Scientist: The target is the CRISPR-associated endoribonuclease Cas2 from Caldiarchaeum subterraneum: MSTKPTHILVIYDVSDDGRRFELAAALKRLGLTRVQRSAFVGPCTVALISDVKNVSRRIIDFSTDNVQIYPLTPASYRLRVVVGREFRDEDGDVAGGYVV

The starting nanobody, numbered sequentially along its chain: QVQLQESGGGLVQAGGSLRVSCAASGRTLSDYDMAWFRQAPGKEREFLAAMYWDGDTEYGDSVRGRFTISRDYAKNSVDLQLDGLRPEDTAVYYCAAYDLGYYGGEYRLLYYWGQGTQVTVSS

Folding the sequences together gives this model.
Amino acid sequence: MSTKPTHILVIYDVSDDGRRFELAAALKRLGLTRVQRSAFVGPCTVALISDVKNVSRRIIDFSTDNVQIYPLTPASYRLRVVVGREFRDEDGDVAGGYVV
Amino acid sequence: QVQLQESGGGLVQAGGSLRVSCAASGRTLSDYDMAWFRQAPGKEREFLAAMYWDGDTEYGDSVRGRFTISRDYAKNSVDLQLDGLRPEDTAVYYCAAYDLGYYGGEYRLLYYWGQGTQVTVSS
């Protein structure tokens, strides 16, 4: 399996509804795909990681919130296991993931 | 630049319904992530609902199930249907348009606010 990451997983814990909306809005516009209410996936690039860090710093309250960015290898992404209902955004669209 | 104008506020009895509207001029609303907030006297501005540019929606915990955001393409507006109104819903309701701008070598959120519309719920 390749050890070179191809995707990033961005997860966050943001307590305020307004800041949470703003962070999700920024991540969507940066081209990441929502895979859970507080989780997004996008390509693993230096530019995208930098952009996610910068918008996160502008939006979050450092005393109550956090954002974590995990580089994922192709195996880590493609071999994920889904248990339960697949995530759908509030428009009913199926978010991310597929079965090999 | 986008300019936003809210309308549809007023006085309503508890348990009633009201529809507030946010009309845009200068740009189409489909270019923006749109959100509704409210602010009661002496309180912080509270997030209510959003419609992202891609059509996805999101609701604040206090209004989920009672308020519904929708888009009217013909009017270039984003509307918030307020159902099951309670006296504690009394506030000025604001719409906002959000965009992601590139300035100084980095992305920044840009946002534009309307002037607000008063909603008053009597017991």

Colleague: Every structure and binding outcome here is predicted by computation rather than measured.

Scientist: With Asp33 to Arg and Tyr52 to Leu, is the nanobody predicted to hold onto the target as well as the starting design, our reference?

Colleague: No, far less well. Asp33 in CDR1 touches target Phe21 and forms a salt bridge with Arg29, while Tyr52 in CDR2 lies against target Phe21, Ala24, Ala25 and Lys28. The candidate has no reliable pose, and the pairing hides which substitution is responsible.

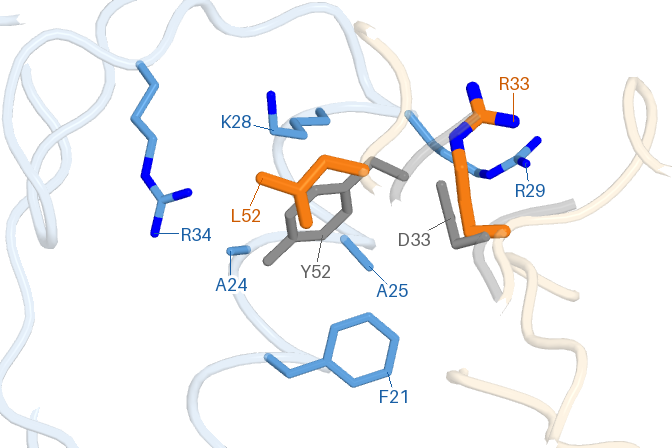
Asp33 to Arg and Tyr52 to Leu, overlaid on the reference pose near target Phe21, Lys28 and Arg29, with old side chains gray, new ones orange and target residues blue. Dashes in these pictures mark polar contacts in a single prediction; the text goes by what most predictions agree on, which may be fewer bonds.

Scientist: Tell me whether Asp33 to Arg alone gains or loses predicted affinity.

Colleague: It loses a great deal, with no dependable pose. A long positive side chain replaces the partner of target Arg29, probably turning attraction into repulsion.

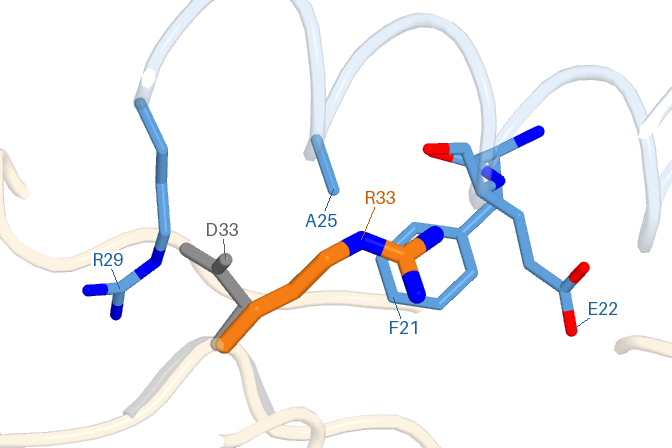
Asp33 to Arg, overlaid on the reference pose near target Phe21 and Arg29.

Scientist: Is Tyr52 to Trp expected to bind more tightly than the reference?

Colleague: No, far less tightly, and its placement is uncertain. Tryptophan is still aromatic, but its double ring may be too bulky for tyrosine's spot on the target helix.

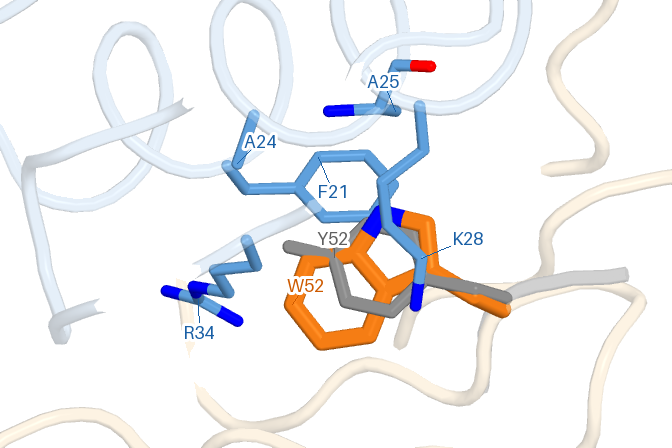
Tyr52 to Trp, beside target Phe21, Ala24, Ala25 and Lys28.

Scientist: Does Tyr52 to Val keep the modelled hold?

Colleague: No, it holds far less well, without a settled pose. Valine is probably too short to reach from target Phe21 to Lys28 as tyrosine does.

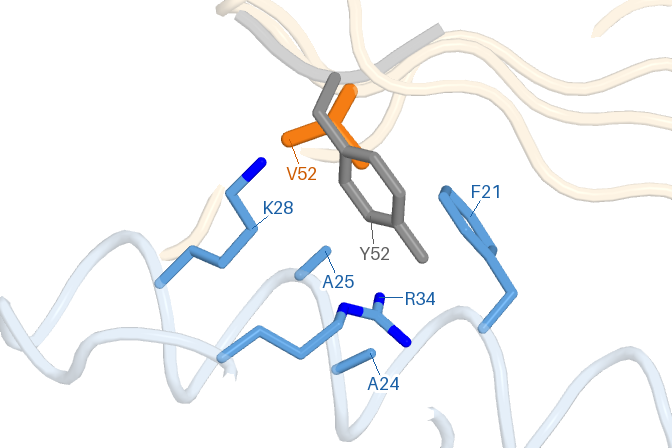
Tyr52 to Val, beside target Phe21, Ala24, Ala25 and Lys28.

Scientist: Does Ala35 to Gly, in CDR1, gain or lose computed affinity?

Colleague: It loses affinity. Alanine's methyl rests on target Phe21, and glycine makes no lasting contact, perhaps leaving a gap. Although binder Tyr98 picks up target Ala25, binder Asp99 loses its salt bridge to target Arg29, and binder Arg108 leaves target Arg58.

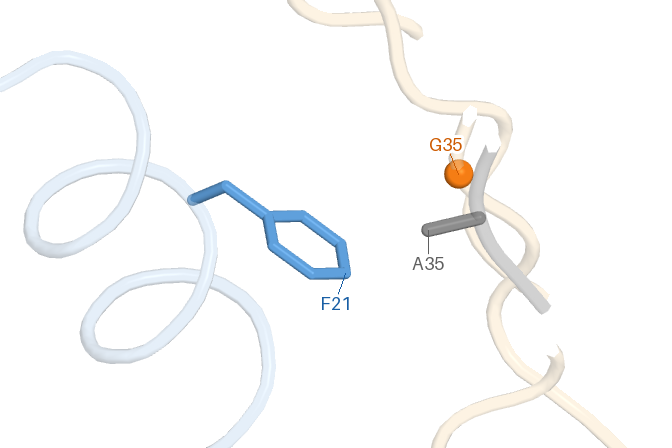
Ala35 to Gly, beside target Phe21.

Scientist: Is binding predicted to be tighter with Tyr59 to Lys, in CDR2?

Colleague: No, about as tight. Neither side chain touches the target consistently, which may explain the tolerance. The reference keeps tyrosine.

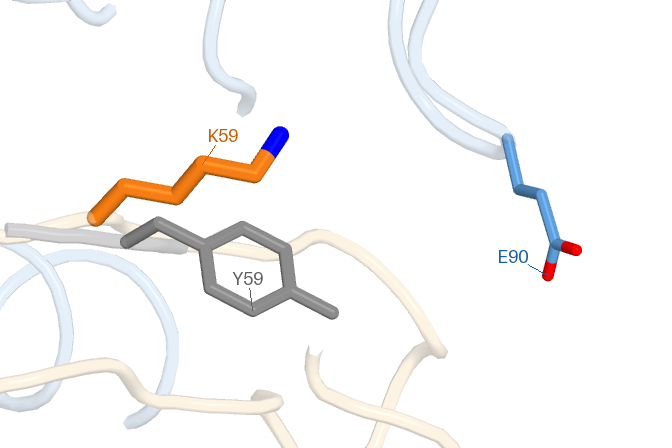
Tyr59 to Lys, with target Glu90.

Scientist: With Tyr32 to Arg and Tyr52 to Asp, is the expected hold as good as before?

Colleague: No, it is far weaker, and no trustworthy pose emerges. Tyr32 in CDR1 only grazes target Arg29, but arginine would put a like charge nearby. Aspartate gives up the Tyr52 ring beside target Phe21. Either could contribute.

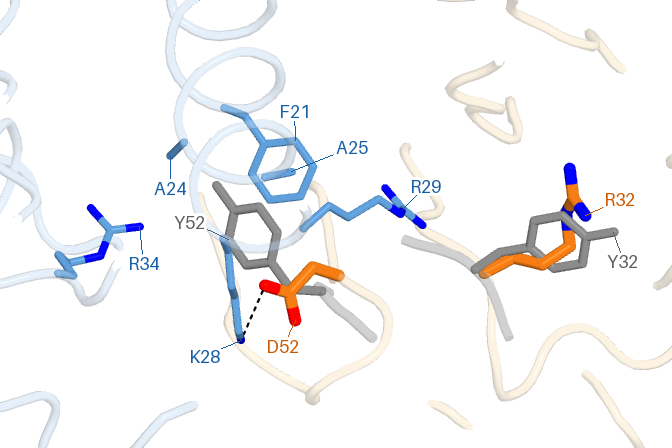
Tyr32 to Arg and Tyr52 to Asp, near target Phe21, Lys28 and Arg29.

Scientist: Tell me which way Tyr52 to Met moves predicted affinity.

Colleague: It loses affinity, though less than with tryptophan or valine. Methionine reaches the same target residues as tyrosine, but binder Asp56 stops packing against target Lys28. A flexible chain seems only a partial substitute for the flat ring.

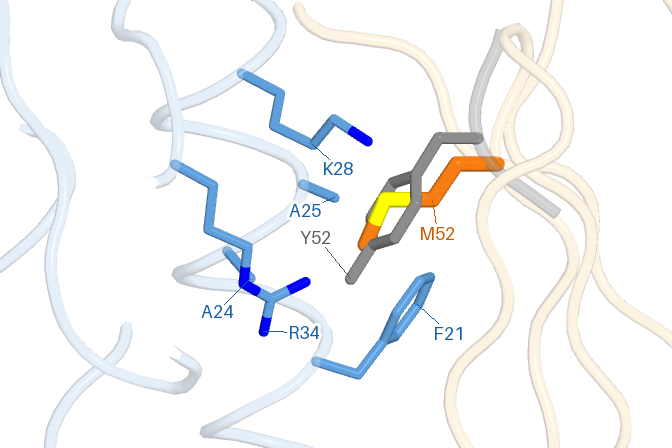
Tyr52 to Met, beside target Phe21, Ala24, Ala25 and Lys28.

Scientist: Does Ala35 to Glu bind more tightly in the model?

Colleague: No, far less tightly, with no reliable pose. It probably forces a larger, charged group against target Phe21. Together with the glycine result, this suggests a space suited to a methyl.

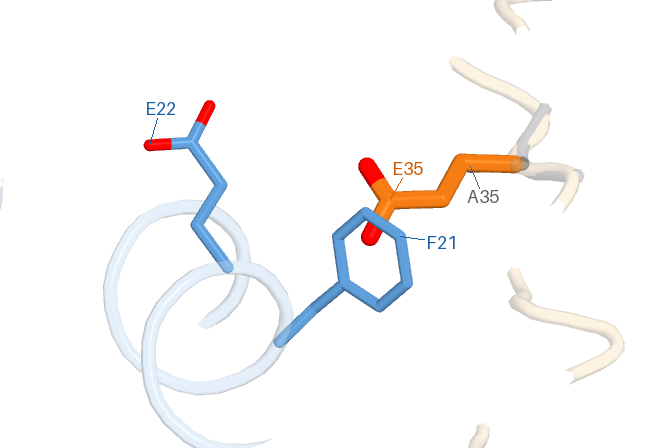
Ala35 to Glu, overlaid on the reference pose near target Phe21 and Glu22.

Scientist: Is Asp54 to His, in CDR2, predicted to hold on as well?

Colleague: No, far less well, and its pose is unresolved. Aspartate forms a salt bridge with target Lys28, which a bulkier, mostly neutral histidine is unlikely to replace.

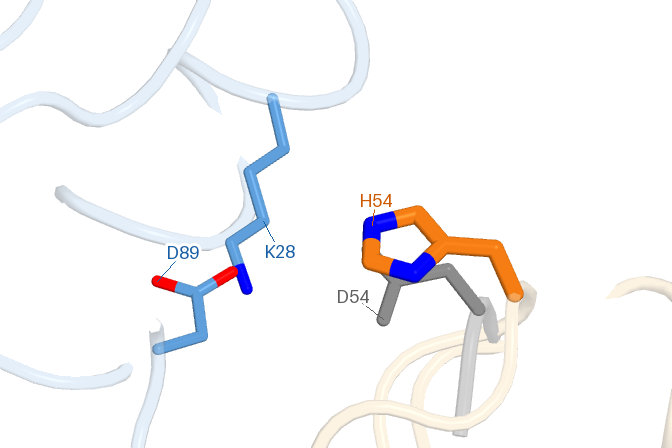
Asp54 to His, near target Lys28 and Asp89.

Scientist: Does Tyr102 to Arg, in CDR3, gain or lose expected affinity?

Colleague: It gains affinity and becomes the reference. Tyrosine has no stable contact, whereas arginine forms a salt bridge with target Asp51, the likely source of the gain. Elsewhere, binder Asp61 pairs with target Arg20 and binder Tyr98 reaches target Ala25, although binder Arg64 nears the like-charged Arg20 and binder Leu100 leaves target Leu30.

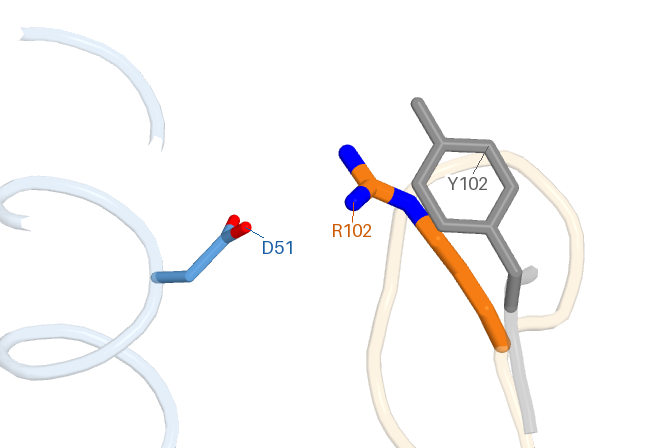
Tyr102 to Arg, beside target Asp51.

Scientist: Are Asp33 to Ile and Trp53 to Leu together predicted to bind more tightly than this reference?

Colleague: No, far less tightly. Isoleucine touches target Phe21, Ala25 and Arg29 but cannot form the salt bridge, while leucine, in CDR2, meets Arg29 as tryptophan does. Binder Asp54 and Asp56 also lose their packing on target Lys28. I suspect the missing charge, though neither substitution is isolated here.

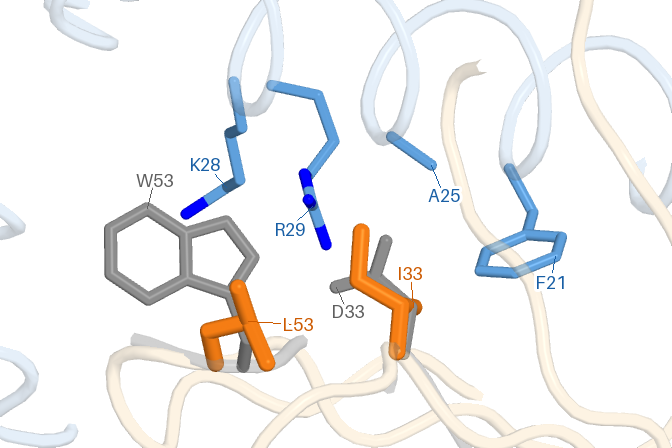
Asp33 to Ile and Trp53 to Leu, near target Phe21, Ala25, Lys28 and Arg29.

Scientist: Does Asp33 to Lys preserve the computed hold?

Colleague: No, it holds far less well and has no dependable pose. Every replacement so far removes the negative charge facing target Arg29, which suggests that this pairing matters.

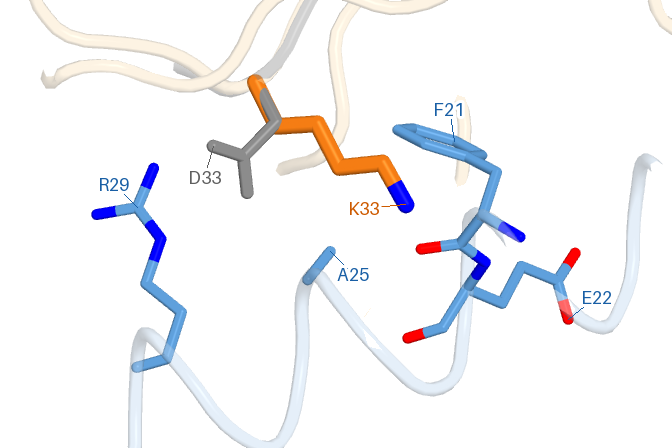
Asp33 to Lys, overlaid on the reference pose near target Phe21 and Arg29.

Scientist: Tell me whether Gly55 to Thr, in CDR2, gains or loses modelled affinity.

Colleague: Neither; it is about unchanged. Glycine makes no regular contact, and threonine only brushes target Asp89, so there seems to be spare room. Binder Leu100 adds a contact with target Val55, to no evident benefit. Glycine stays.

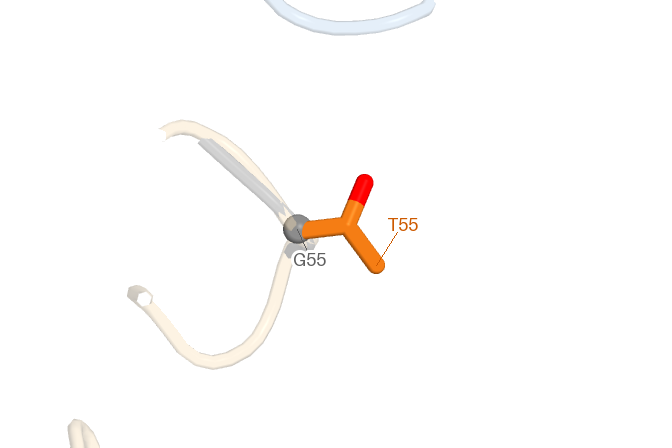
Close-up of Gly55 to Thr.

Scientist: Is Trp53 to Leu with Thr57 to Ala expected to bind more tightly?

Colleague: No, about as tightly, so neither carries forward. Leucine still touches target Arg29. Thr57 in CDR2 has a backbone hydrogen bond to target Arg37; with alanine the pose shifts and its backbone bonds to that of target Glu90. Binder Asp56 loses its salt bridges to target Arg34 and Arg37, and the new contacts may offset that.

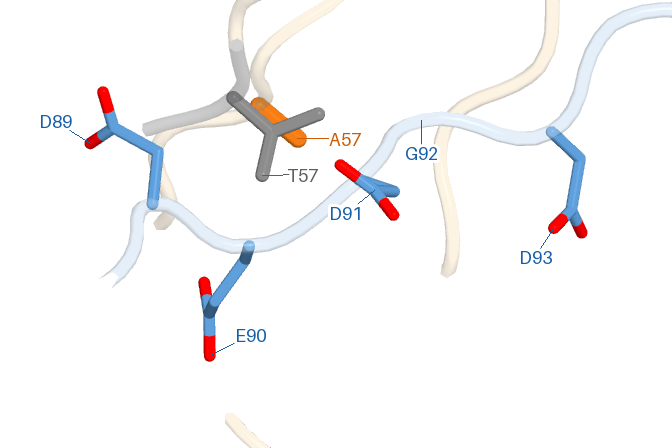
Thr57 to Ala, near target Asp89, Glu90 and Asp91.

Scientist: With Tyr59 to Phe and Tyr98 to Lys, is the predicted hold as good?

Colleague: No, it is far weaker, with no settled pose. Tyr59 only skims target Arg20, whereas Tyr98 in CDR3 covers target Phe21, Glu22 and Ala25. Losing that ring is the likelier cause, especially as position 59 tolerates lysine, but these substitutions are not tested separately.

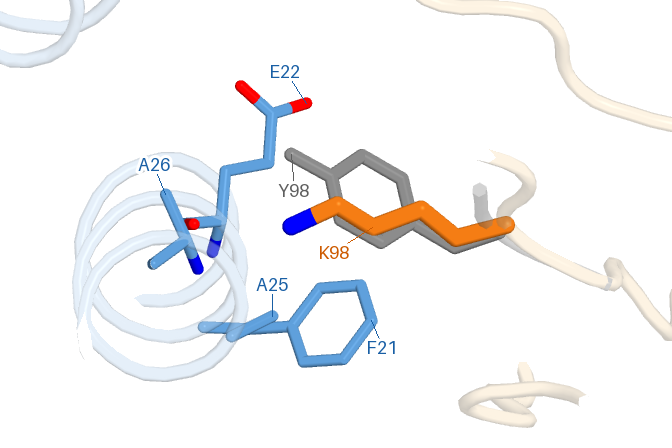
Tyr98 to Lys, overlaid on the reference pose near target Phe21, Glu22 and Ala25.

Scientist: Does Thr57 to Ala alone gain or lose computed affinity?

Colleague: It loses affinity. The hydrogen bond to target Arg37 goes, and alanine merely grazes target Glu90 and Asp91. Binder Asp56 loses its bridges to target Arg34 and Arg37, and binder Glu58 its bridge to Arg37. Threonine may help position these acids. The contacts don't explain why adding Trp53 to Leu makes up the loss.

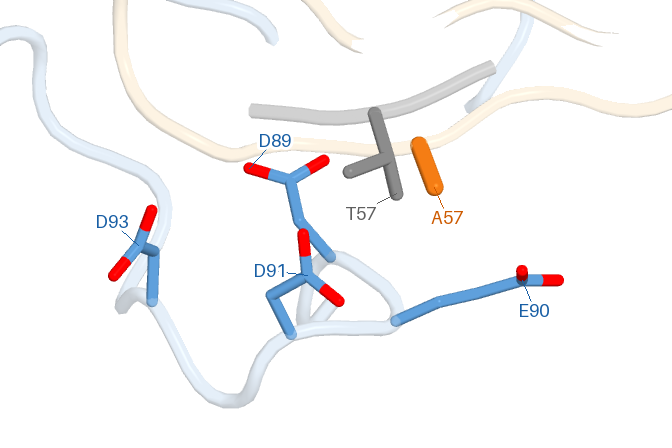
Thr57 to Ala, near target Asp89, Glu90 and Asp91.

Scientist: Is Glu58 to Asp, in CDR2, predicted to bind more tightly than the reference?

Colleague: Yes, more tightly, and it becomes the reference. Glutamate pairs with target Arg20, Arg34 and Arg37, and aspartate keeps only the bridges to Arg34 and Arg37. The shorter chain may give up less flexibility on binding, but the contacts alone don't account for the gain.

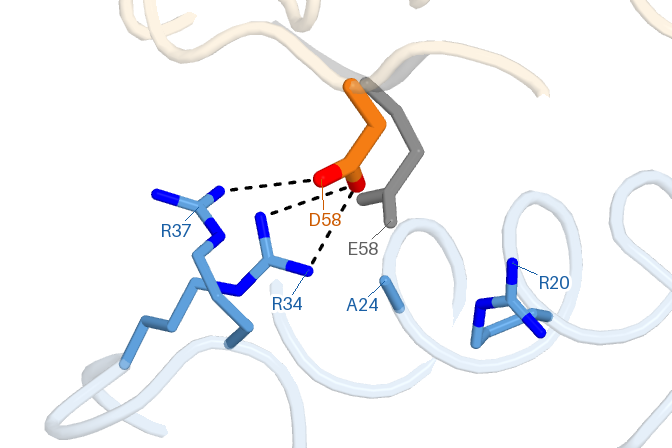
Glu58 to Asp, near target Arg20, Arg34 and Arg37.

Scientist: With Tyr98 to Phe and Leu100 to Ile, both in CDR3, is the nanobody expected to hold on as well?

Colleague: Yes, and even better, so both carry forward. Phenylalanine keeps target Phe21, Glu22 and Ala25 without the hydroxyl. Isoleucine keeps target Ala26 and Val55 but drops Arg29 and Leu30. Binder Tyr107 trades target Leu30 for Asn54, binder Leu109 gains target Arg58, and binder Arg64 moves away from target Arg20. The loop may sit more snugly, though neither substitution can take the credit alone.

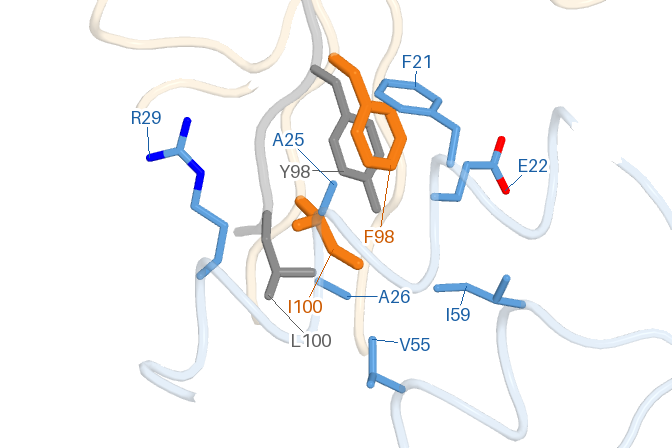
Tyr98 to Phe and Leu100 to Ile, near target Phe21, Glu22, Ala25, Ala26 and Val55.

Scientist: Which design comes out best overall?

Colleague: That candidate, which combines Glu58 to Asp, Tyr98 to Phe, Leu100 to Ile and Tyr102 to Arg. It is predicted to bind far better than the starting design, with a confidently modelled interface.

Its sequence is: QVQLQESGGGLVQAGGSLRVSCAASGRTLSDYDMAWFRQAPGKEREFLAAMYWDGDTDYGDSVRGRFTISRDYAKNSVDLQLDGLRPEDTAVYYCAAFDIGRYGGEYRLLYYWGQGTQVTVSS

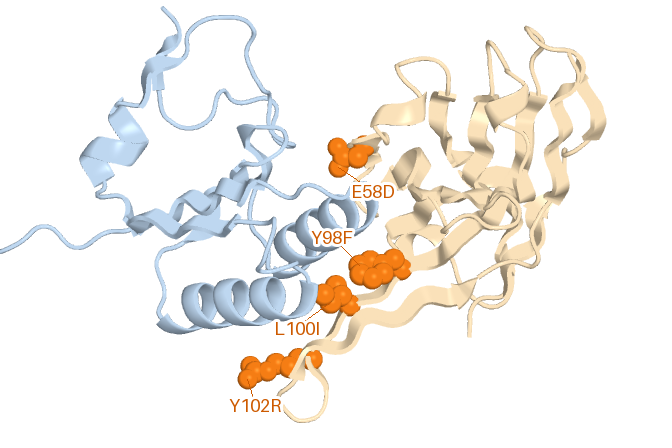
The final complex, with the target pale blue, the binder pale orange and side chains that differ from the start as orange spheres.

Scientist: What does this target want from a binder?

Colleague: The predictions favor a close, largely nonpolar fit around target Phe21, with matching charges around it. On the binder, that means alanine at 35, tyrosine at 52 and an aromatic ring at 98. Framework Phe47 and CDR2 Ala50 also meet Phe21, though their importance is untested. In CDR3, Ile100, Tyr107 and Leu109 extend the packing onto the target helix bearing Val55, Arg58 and Ile59.

The favored charges are binder Asp33 facing target Arg29, binder Asp54 and Asp56 facing target Lys28, binder Asp56 and Asp58 facing target Arg34, and binder Arg102 facing target Asp51. Threonine at 57 appears to support the acidic CDR2 loop, while binder positions 55 and 59 tolerate the single substitutions tried.

The predictions argue against removing or reversing the charge at 33, putting histidine at 54, emptying or crowding position 35, and exchanging Tyr52 for a bulkier ring or a nonaromatic chain.